# Antibody variants against a stage 0 sporulation protein A homolog

The starting design is an antibody Fv modelled against a mostly helical surface of its target, a stage 0 sporulation protein A homolog from Clostridia. All structures and outcomes here are computed predictions, judged at the interface, rather than measurements.

Target sequence: MYCIAILTDQKQEGQNCAEYIRNYCTEKKIFPLIEIYQDQEQFFEWTRKTVPAVVLLALPGVSGLNAAEHLRSLYPKCGIIWCSDLDFSLHAFRMRIEYFFMKPMEEQKIKEGLSIWFERSKVI

Starting design: VH: QVQLVQSGAEVKKPGSSVKVSCKASGYTFDLYSDHWVRQAPGQGLEWIGVILADVGFTAYNQKFKGRATITADKSTSTAYMELSSLRSEDTAVYYCARREFDDELPGPGKVVWGQGTLVTVSS VL: QIQLTQSPSSLSASVGDRVTITCSASSSVFNVYWYQQKPGKAPKAWIYKTSNLESGVPSRFSGSGSGTDYTLTISSLQPEDFATYYCQQPNFDPATFGGGTKVEIK

Backbone model:
């Protein structure tokens, strides 16, 4: 059972992202649990019980950077698809983030990120 | 090794503004953040704010939002902190500190401090 | 905002003593940094990312902790270690500091 988590500071963005993930997963005939978190403390507390397969990270600015670093450190096998309002592409490259893109969050970008993560998990 | 050299001490009257500079010299990575911290006489350290010039980001401690302005000039490798509407309780040593991204360990790396700039606010 | 409470605020100790300084956060942080400051000087980076010693820091220093509870330990206090030590969390804005722990000669 796949668990896909969404971490964002905006409720509507989280709901939209979950819909995009469901669309992708339906096309691939997989049925993950999808969890949406708006609070970093609640999210990281939850990960102590359940480590997600991949996180859609959409926290803005340095909050996003710090969360990405912490996730990579805590859970090296957890995939990260990172959407930011700032151009952290070089940081993402150095951290081996699976997929990075600039906001706004678009369905095609989410699908590309998930496809890359899915292919990497098969190869590793 | 990067070194941070700050502008000299200043004496200011209440209601005026001060602008402290912090010039970086020596080798530095492209990925860093410049922080401003102050220390009132006999007191602890207080974070003012940060600039990540390469991504166009600033953030401020809410206590100073509206009075503090942090900027950078990449062509001169210099960061600036301006504090307006000065009061006597703003008398402090003002420090800049650079945190570099450590590409051997993911995340924020080592921190280098400037020497400090004494700002005295008195009539 | 996350508050960091350092304990003790000051201590007196003799050369050779084992010293432990604590830093407690009001909510979980990812890691803490430690700084040493001597009177009239800028703070010096001392320990980064909880447990990593800066270049030139003696091996008698160590850092540990996770979540809300972090420590700095000096295994055998030396004369040059008398200073004020500050913890900091850099993970959440505003990047807060502890109130400091002054280590004095007994």
């Amino acid at each position: 059972m796949y668990c896909i988590a969404i971490l964002t500071d905006q409720k509507q963005e989280g709901q939209n992202c979950a819909e995009y993930i469901r669309n992708y997963c339906t096309e691939k005939k997989i049925f993950p649990l999808i969890e949406i978190y708006q609070d970093q403390e609640q999210f990281f507390e939850w990960t102590r019980k359940t480590v997600p397969a991949v996180v859609l990270l959409a926290l803005p600015g340095v909050s996003g950077l710090n969360a990405a670093e912490h996730l990579r450190s805590l859970y090296p096998k957890c995939g990260i698809i990172w959407c930011s309002d700032l151009d952290f592409s070089l940081h993402a490259f150095r951290m081996r983030i699976e997929y990075f893109f600039m906001k706004p969050m678009e369905e095609q970008k989410i699908k590309e990120g998930l496809s890359i993560w899915f292919e990497r998990s098969k190869v590793i | 090794q990067v070194q941070l050299v700050q502008s000299g001490a200043e004496v200011k009257k209440p209601g005026s503004s001060v602008k402290v500079s912090c010039k970086a010299s020596g080798y530095t990575f492209d990925l860093y953040s410049d922080h401003w911290v102050r220390q009132a006489p006999g007191q602890g350290l207080e974070w003012i704010g940060v600039i990540l010039a390469d991504v166009g980001f600033t953030a401020y401690n809410q206590k100073f939002k509206g009075r503090a302005t942090i900027t950078a000039d990449k062509s001169t490798s210099t960061a600036y902190m301006e504090l307006s509407s000065l009061r006597s309780e703003d008398t402090a040593v003002y420090y800049c500190a650079r945190r570099e991204f450590d590409d051997e360990l993911p995340g924020p790396g080592k921190v280098v401090w400037g020497q400090g700039t004494l700002v005295t606010v008195s009539s | 905002q996350i508050q960091l409470t350092q304990s003790p605020s000051s201590l007196s100790a003799s050369v050779g003593d084992r010293v432990t300084i604590t830093c407690s956060a009001s909510s979980s942080v990812f890691n803490v940094y430690w700084y040493q400051q001597k009177p009239g000087k800028a703070p010096k980076a001392w320990i980064y990312k909880t447990s990593n010693l800066e270049s030139g820091v003696p091996s008698r220093f160590s850092g540990s902790g996770s979540g809300t509870d972090y420590t700095l330990t000096i295994s055998s206090l030396q004369p040059e270690d008398f200073a004020t030590y500050y913890c900091q969390q850099p993970n959440f804005d505003p990047a807060t500091f502890g109130g400091g722990t002054k280590v004095e000669i007994k």

Binder residues carry H: for the heavy chain or L: for the light chain and are numbered sequentially along each. Target residues have no prefix.

The heavy chain covers two patches. H:Leu31, H:Phe101 and H:Asp103 gather around the helix bearing His91 and Arg94, while H:Leu52, H:Val55 and H:Phe57 cover hydrophobic Val62, Leu86 and Phe88. The light chain meets Asn66 through L:Phe30 and L:Asn91.

Each design is compared with the parent sequence, meaning the best one so far.

## Design 1: H:Val55→Met

H:Val55, in CDR-H2, rests against the target's loop residues Leu86 and Phe88. Following this mutation, the binder is predicted to bind far less tightly. No reliable pose emerges, so we can only infer that a long, flexible side chain fits less well than compact valine.

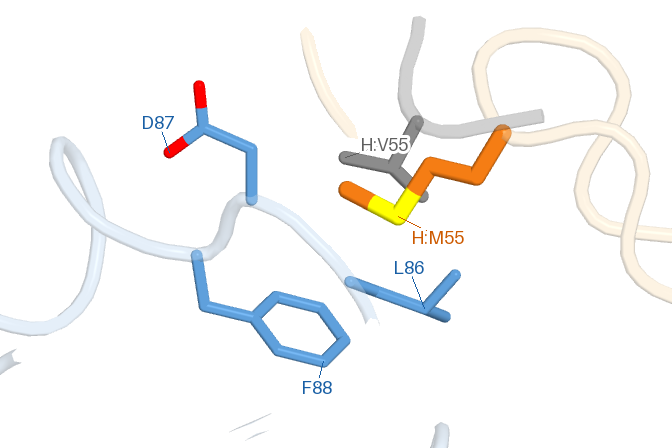
H:Val55→Met, with the old side chain gray, the new one orange, and target Leu86, Asp87 and Phe88 blue. Each close-up shows one of several predicted models, with close polar atoms joined by dashes; the text follows the consensus of the predictions, so the two can differ.

## Design 2: H:Phe101→His/L:Phe30→Ile

H:Phe101, in CDR-H3, contacts His91 and Arg94, while L:Phe30, in CDR-L1, lies against Phe44, Asn66 and His70. The pair is a predicted loss for binding. The binder cannot be placed with confidence, and either mutation could be responsible.

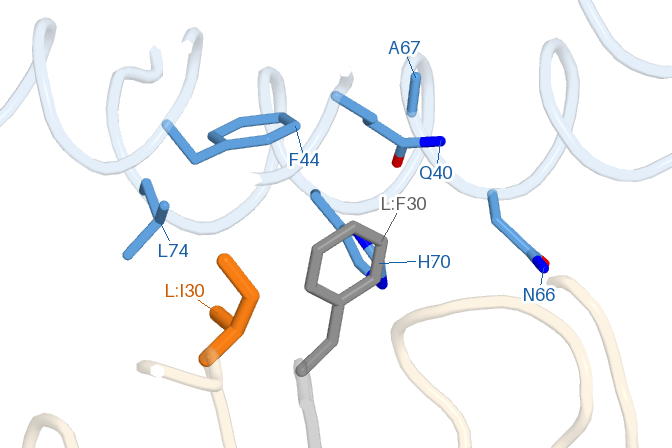
L:Phe30→Ile near target Phe44, Asn66 and His70.

## Design 3: H:Phe101→Gly

Here only the ring against His91 and Arg94 changes. Swapped into the parent sequence, glycine is expected to impair binding. The pose is uncertain, but removing the side chain probably sacrifices packing and loosens the loop.

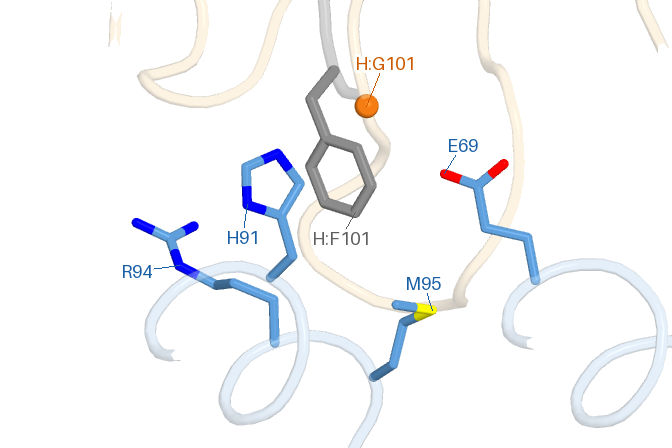
H:Phe101→Gly near target His91, Arg94 and Met95.

## Design 4: H:Phe57→Ile

H:Phe57, in CDR-H2, covers Gly61, Val62 and Leu86. In silico, this mutation should lower affinity sharply. There is no dependable pose to inspect, but a flat ring may cover the backbone around Gly61 in a way that branched isoleucine cannot.

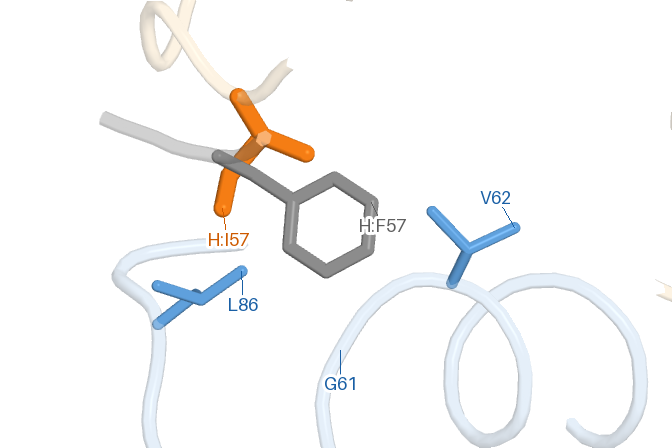
H:Phe57→Ile beside target Gly61, Val62 and Leu86.

## Design 5: H:Leu52→Ile

H:Leu52, in the same loop, touches Val62 and Phe88. Should isoleucine be adopted, the target is predicted to be held about equally tightly. The new side chain only grazes Val62, suggesting that close packing here contributes little. The starting design remains the parent sequence.

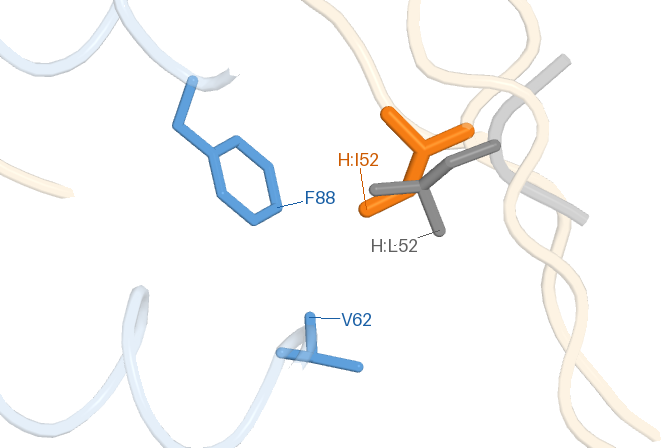
H:Leu52→Ile beside target Val62 and Phe88.

## Design 6: H:Arg99→Phe/H:Lys110→Glu

Neither of these CDR-H3 residues makes a lasting contact with the target. Following both mutations, the binder is predicted to bind more tightly, and the pair is carried forward.

The new residues also stay off the target, but H:Asp30 gains a salt bridge to Arg94 and H:Pro106 meets Arg72. The effect is presumably indirect: the loop may settle differently, or a less positive binder may suit these arginines. Neither mutation can be credited alone.

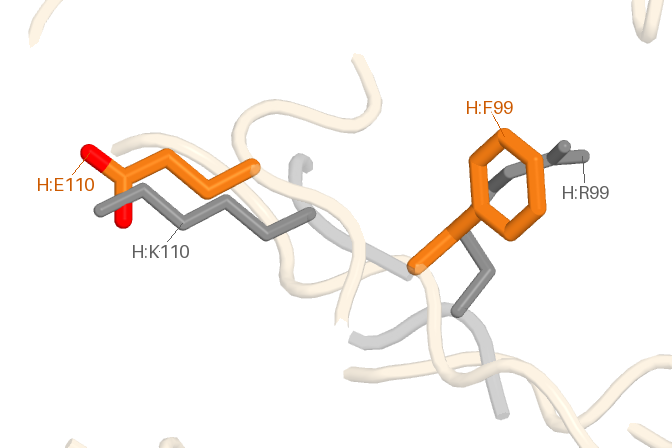
H:Arg99→Phe/H:Lys110→Glu, with no target residue near enough to show.

## Design 7: L:Phe30→Thr

The ring of L:Phe30 spans Phe44, Asn66 and His70. Threonine is a computed loss for binding. It touches and hydrogen-bonds to His70, and L:Asn91 gains a hydrogen bond to Glu69. However, threonine misses Phe44 and Asn66, and H:Phe101 loses its packing against Arg94 and Met95. The added polar bonds apparently do not repay the lost packing.

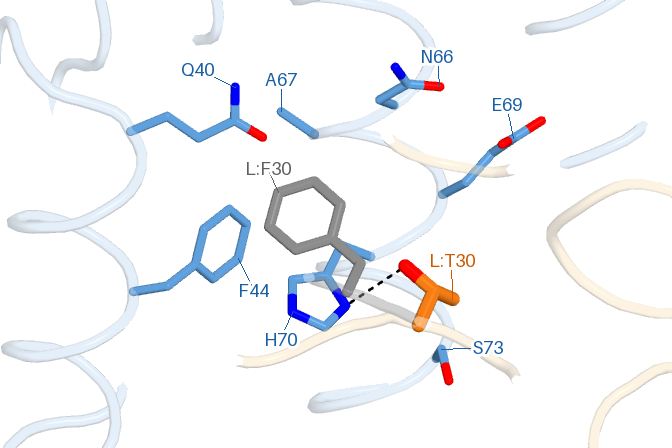
L:Phe30→Thr near target Phe44, Asn66, Glu69 and His70.

## Design 8: H:Val55→Lys/L:Asn91→Thr

H:Val55 sits on Leu86 and Phe88, and L:Asn91, in CDR-L3, makes a backbone hydrogen bond with Asn66. Swapped into the parent sequence, these mutations severely impair modelled binding.

The lysine forms a salt bridge with Asp87, while the threonine only brushes Asn66 and His70. The binder shifts, and H:Leu52 and H:Phe57 leave Val62. An exposed salt bridge may be poor compensation for a snug hydrophobic fit, though the two mutations' effects cannot be separated.

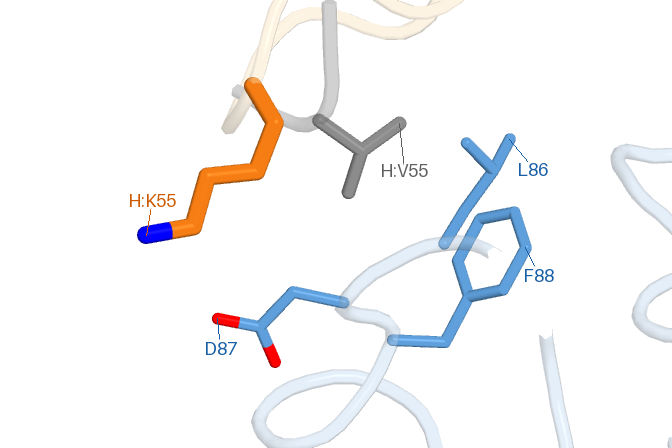
H:Val55→Lys beside target Leu86, Asp87 and Phe88.

## Design 9: L:Ser27→Ile

L:Ser27, in CDR-L1, makes only glancing contact with Glu41. In silico, this mutation should leave affinity about the same. Isoleucine finds no stable contact, consistent with a position at the rim of the interface, and it is not kept.

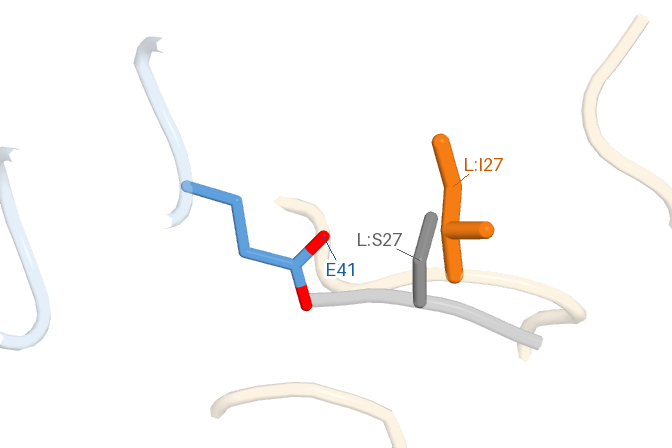
L:Ser27→Ile near target Glu41.

## Design 10: H:Leu31→Trp

H:Leu31, in CDR-H1, nestles against Leu90, His91 and Arg94. Should tryptophan be adopted, the target is expected to be held much more weakly.

The indole hydrogen-bonds to His91 and contacts His91, Arg94 and Met95, but not Leu90. Meanwhile, H:Phe101 loses its packing against Arg94 and Met95. The larger ring probably competes with its neighbour for the same surface.

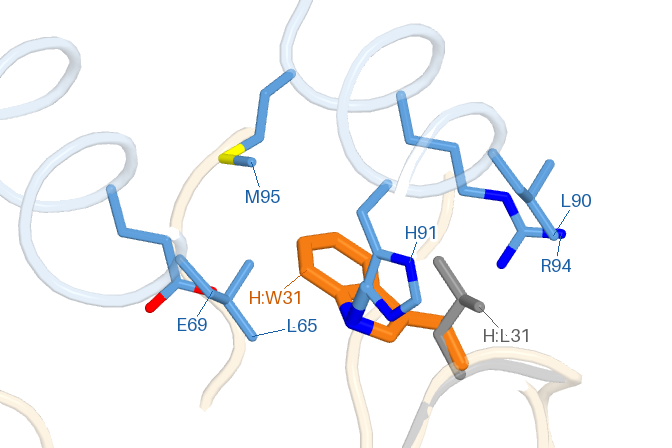
H:Leu31→Trp near target Leu90, His91, Arg94 and Met95.

## Design 11: L:Phe30→Leu

An aliphatic side chain replaces the ring against Phe44, Asn66 and His70. Following this mutation, the binder is predicted to bind less tightly. Leucine retains only His70, which suggests that this site calls for the breadth of a ring as well as hydrophobicity.

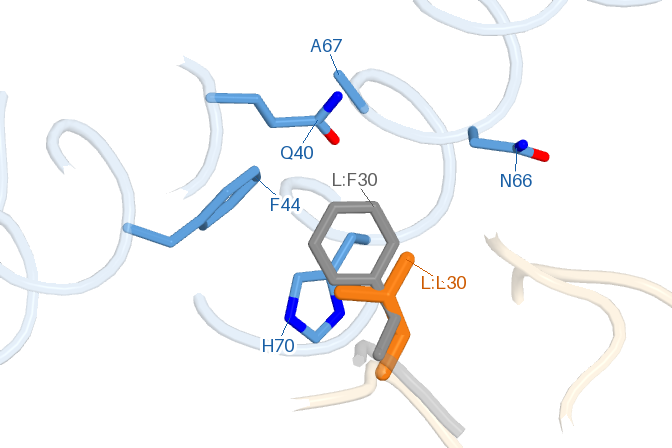
L:Phe30→Leu near target Phe44, Asn66 and His70.

## Design 12: L:Pro90→Ile

L:Pro90, in CDR-L3, scarcely reaches Asn66. This mutation is a predicted gain for binding and joins the parent sequence.

L:Ile90 makes a backbone hydrogen bond with Asn66, although H:Phe101 and H:Pro106 lose contact with Met95. Proline restricts the backbone and lacks an amide hydrogen, so replacing it plausibly frees the main chain to form this bond.

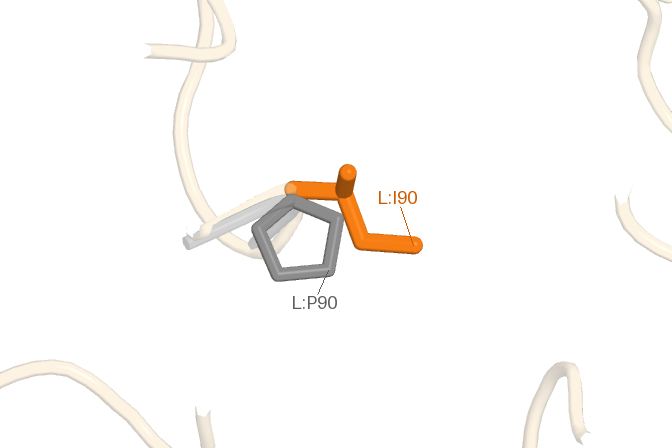
L:Pro90→Ile, with no target residue close enough to draw.

## Design 13: H:Pro108→Trp

H:Pro108, in CDR-H3, lightly touches Glu69. In silico, this mutation should raise affinity, and it is carried forward.

Tryptophan lies against Leu65 and Glu69 and makes a backbone hydrogen bond with Glu69, which also gains a salt bridge to L:Lys49. H:Phe101 and H:Pro106 regain Met95, while H:Pro106 leaves Glu69 and Ser73. The indole seems to fill unused space along the helix as the loop resettles.

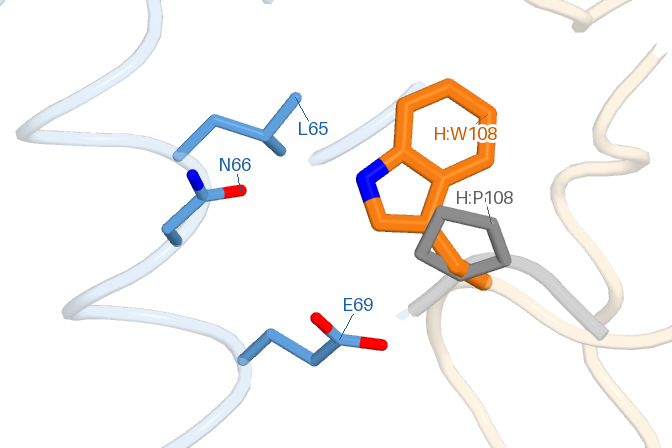
H:Pro108→Trp beside target Leu65, Asn66 and Glu69.

## Design 14: L:Ser28→Asn/L:Phe30→Val

In CDR-L1, L:Ser28 skims Glu41, and L:Phe30 contacts Phe44, Asn66 and His70. Swapped into the parent sequence, the pair is predicted to impair binding greatly.

Asparagine has no steady partner, and valine reaches only His70. The L:Lys49 salt bridge and L:Ile90 hydrogen bond also disappear. Losing the ring probably contributes, as in earlier designs, but the asparagine's share is unknown.

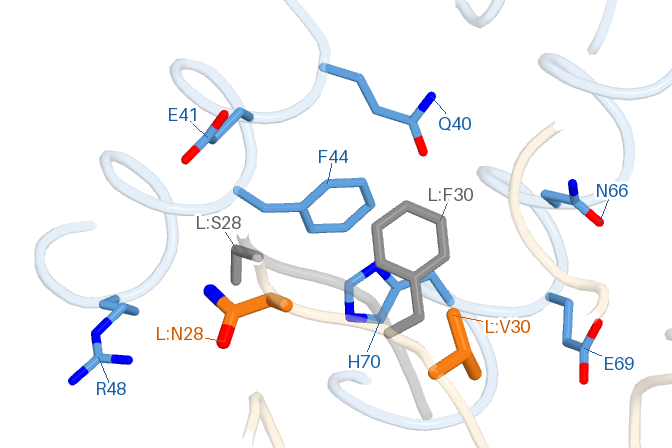
L:Ser28→Asn/L:Phe30→Val near target Glu41, Phe44, Asn66 and His70.

## Design 15: L:Phe30→Leu

The parent sequence now includes L:Ile90 and H:Trp108, with L:Phe30 still against Phe44, Asn66 and His70. Should leucine be adopted in this setting, the target is expected to be held more weakly.

Leucine contacts Glu69, His70, Ser73 and Leu74, and some packing is gained elsewhere. Yet it again misses Phe44 and Asn66, suggesting that which residues are touched matters more than how many.

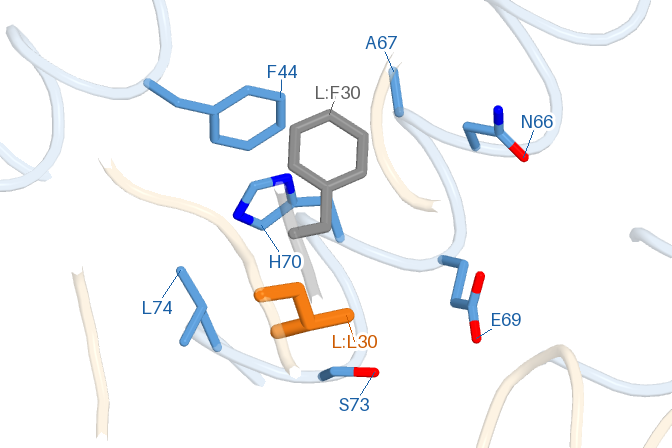
L:Phe30→Leu near target Phe44, Glu69, His70, Ser73 and Leu74.

## The resulting sequence

Design 13 is the best overall, with far stronger predicted binding than the start. It carries H:Arg99→Phe/H:Pro108→Trp/H:Lys110→Glu/L:Pro90→Ile.

Final design: VH: QVQLVQSGAEVKKPGSSVKVSCKASGYTFDLYSDHWVRQAPGQGLEWIGVILADVGFTAYNQKFKGRATITADKSTSTAYMELSSLRSEDTAVYYCARFEFDDELPGWGEVVWGQGTLVTVSS VL: QIQLTQSPSSLSASVGDRVTITCSASSSVFNVYWYQQKPGKAPKAWIYKTSNLESGVPSRFSGSGSGTDYTLTISSLQPEDFATYYCQQINFDPATFGGGTKVEIK

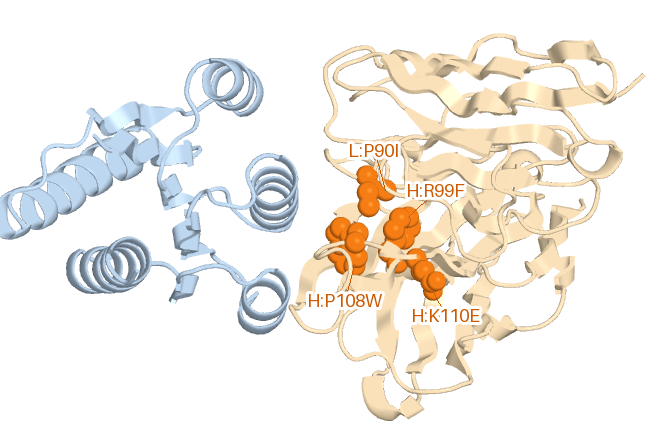
The whole final complex, with the target pale blue, the binder pale orange and the mutated side chains as orange spheres.

## What this target wants from a binder

The predictions favor aromatic side chains at four positions: L:Phe30 against Phe44, Asn66 and His70; H:Phe57 against Val62 and Leu86; H:Phe101 against His91, Arg94 and Met95; and H:Trp108 against Leu65 and Glu69. Alongside them, they favor smaller hydrophobic residues, H:Leu31 and H:Val55.

The preferred polar contacts are backbone hydrogen bonds from L:Ile90 and L:Asn91 to Asn66, and salt bridges from H:Asp30 to Arg94 and from L:Lys49 to Glu69. H:Phe99 and H:Glu110, as a pair, appear to help indirectly. H:Leu52 and L:Ser27 each tolerate isoleucine.

The predictions argue against removing the aromatic rings, enlarging H:Leu31 to tryptophan, or replacing H:Val55 with a long side chain. They favor keeping the established packing over trading it for a new hydrogen bond or salt bridge.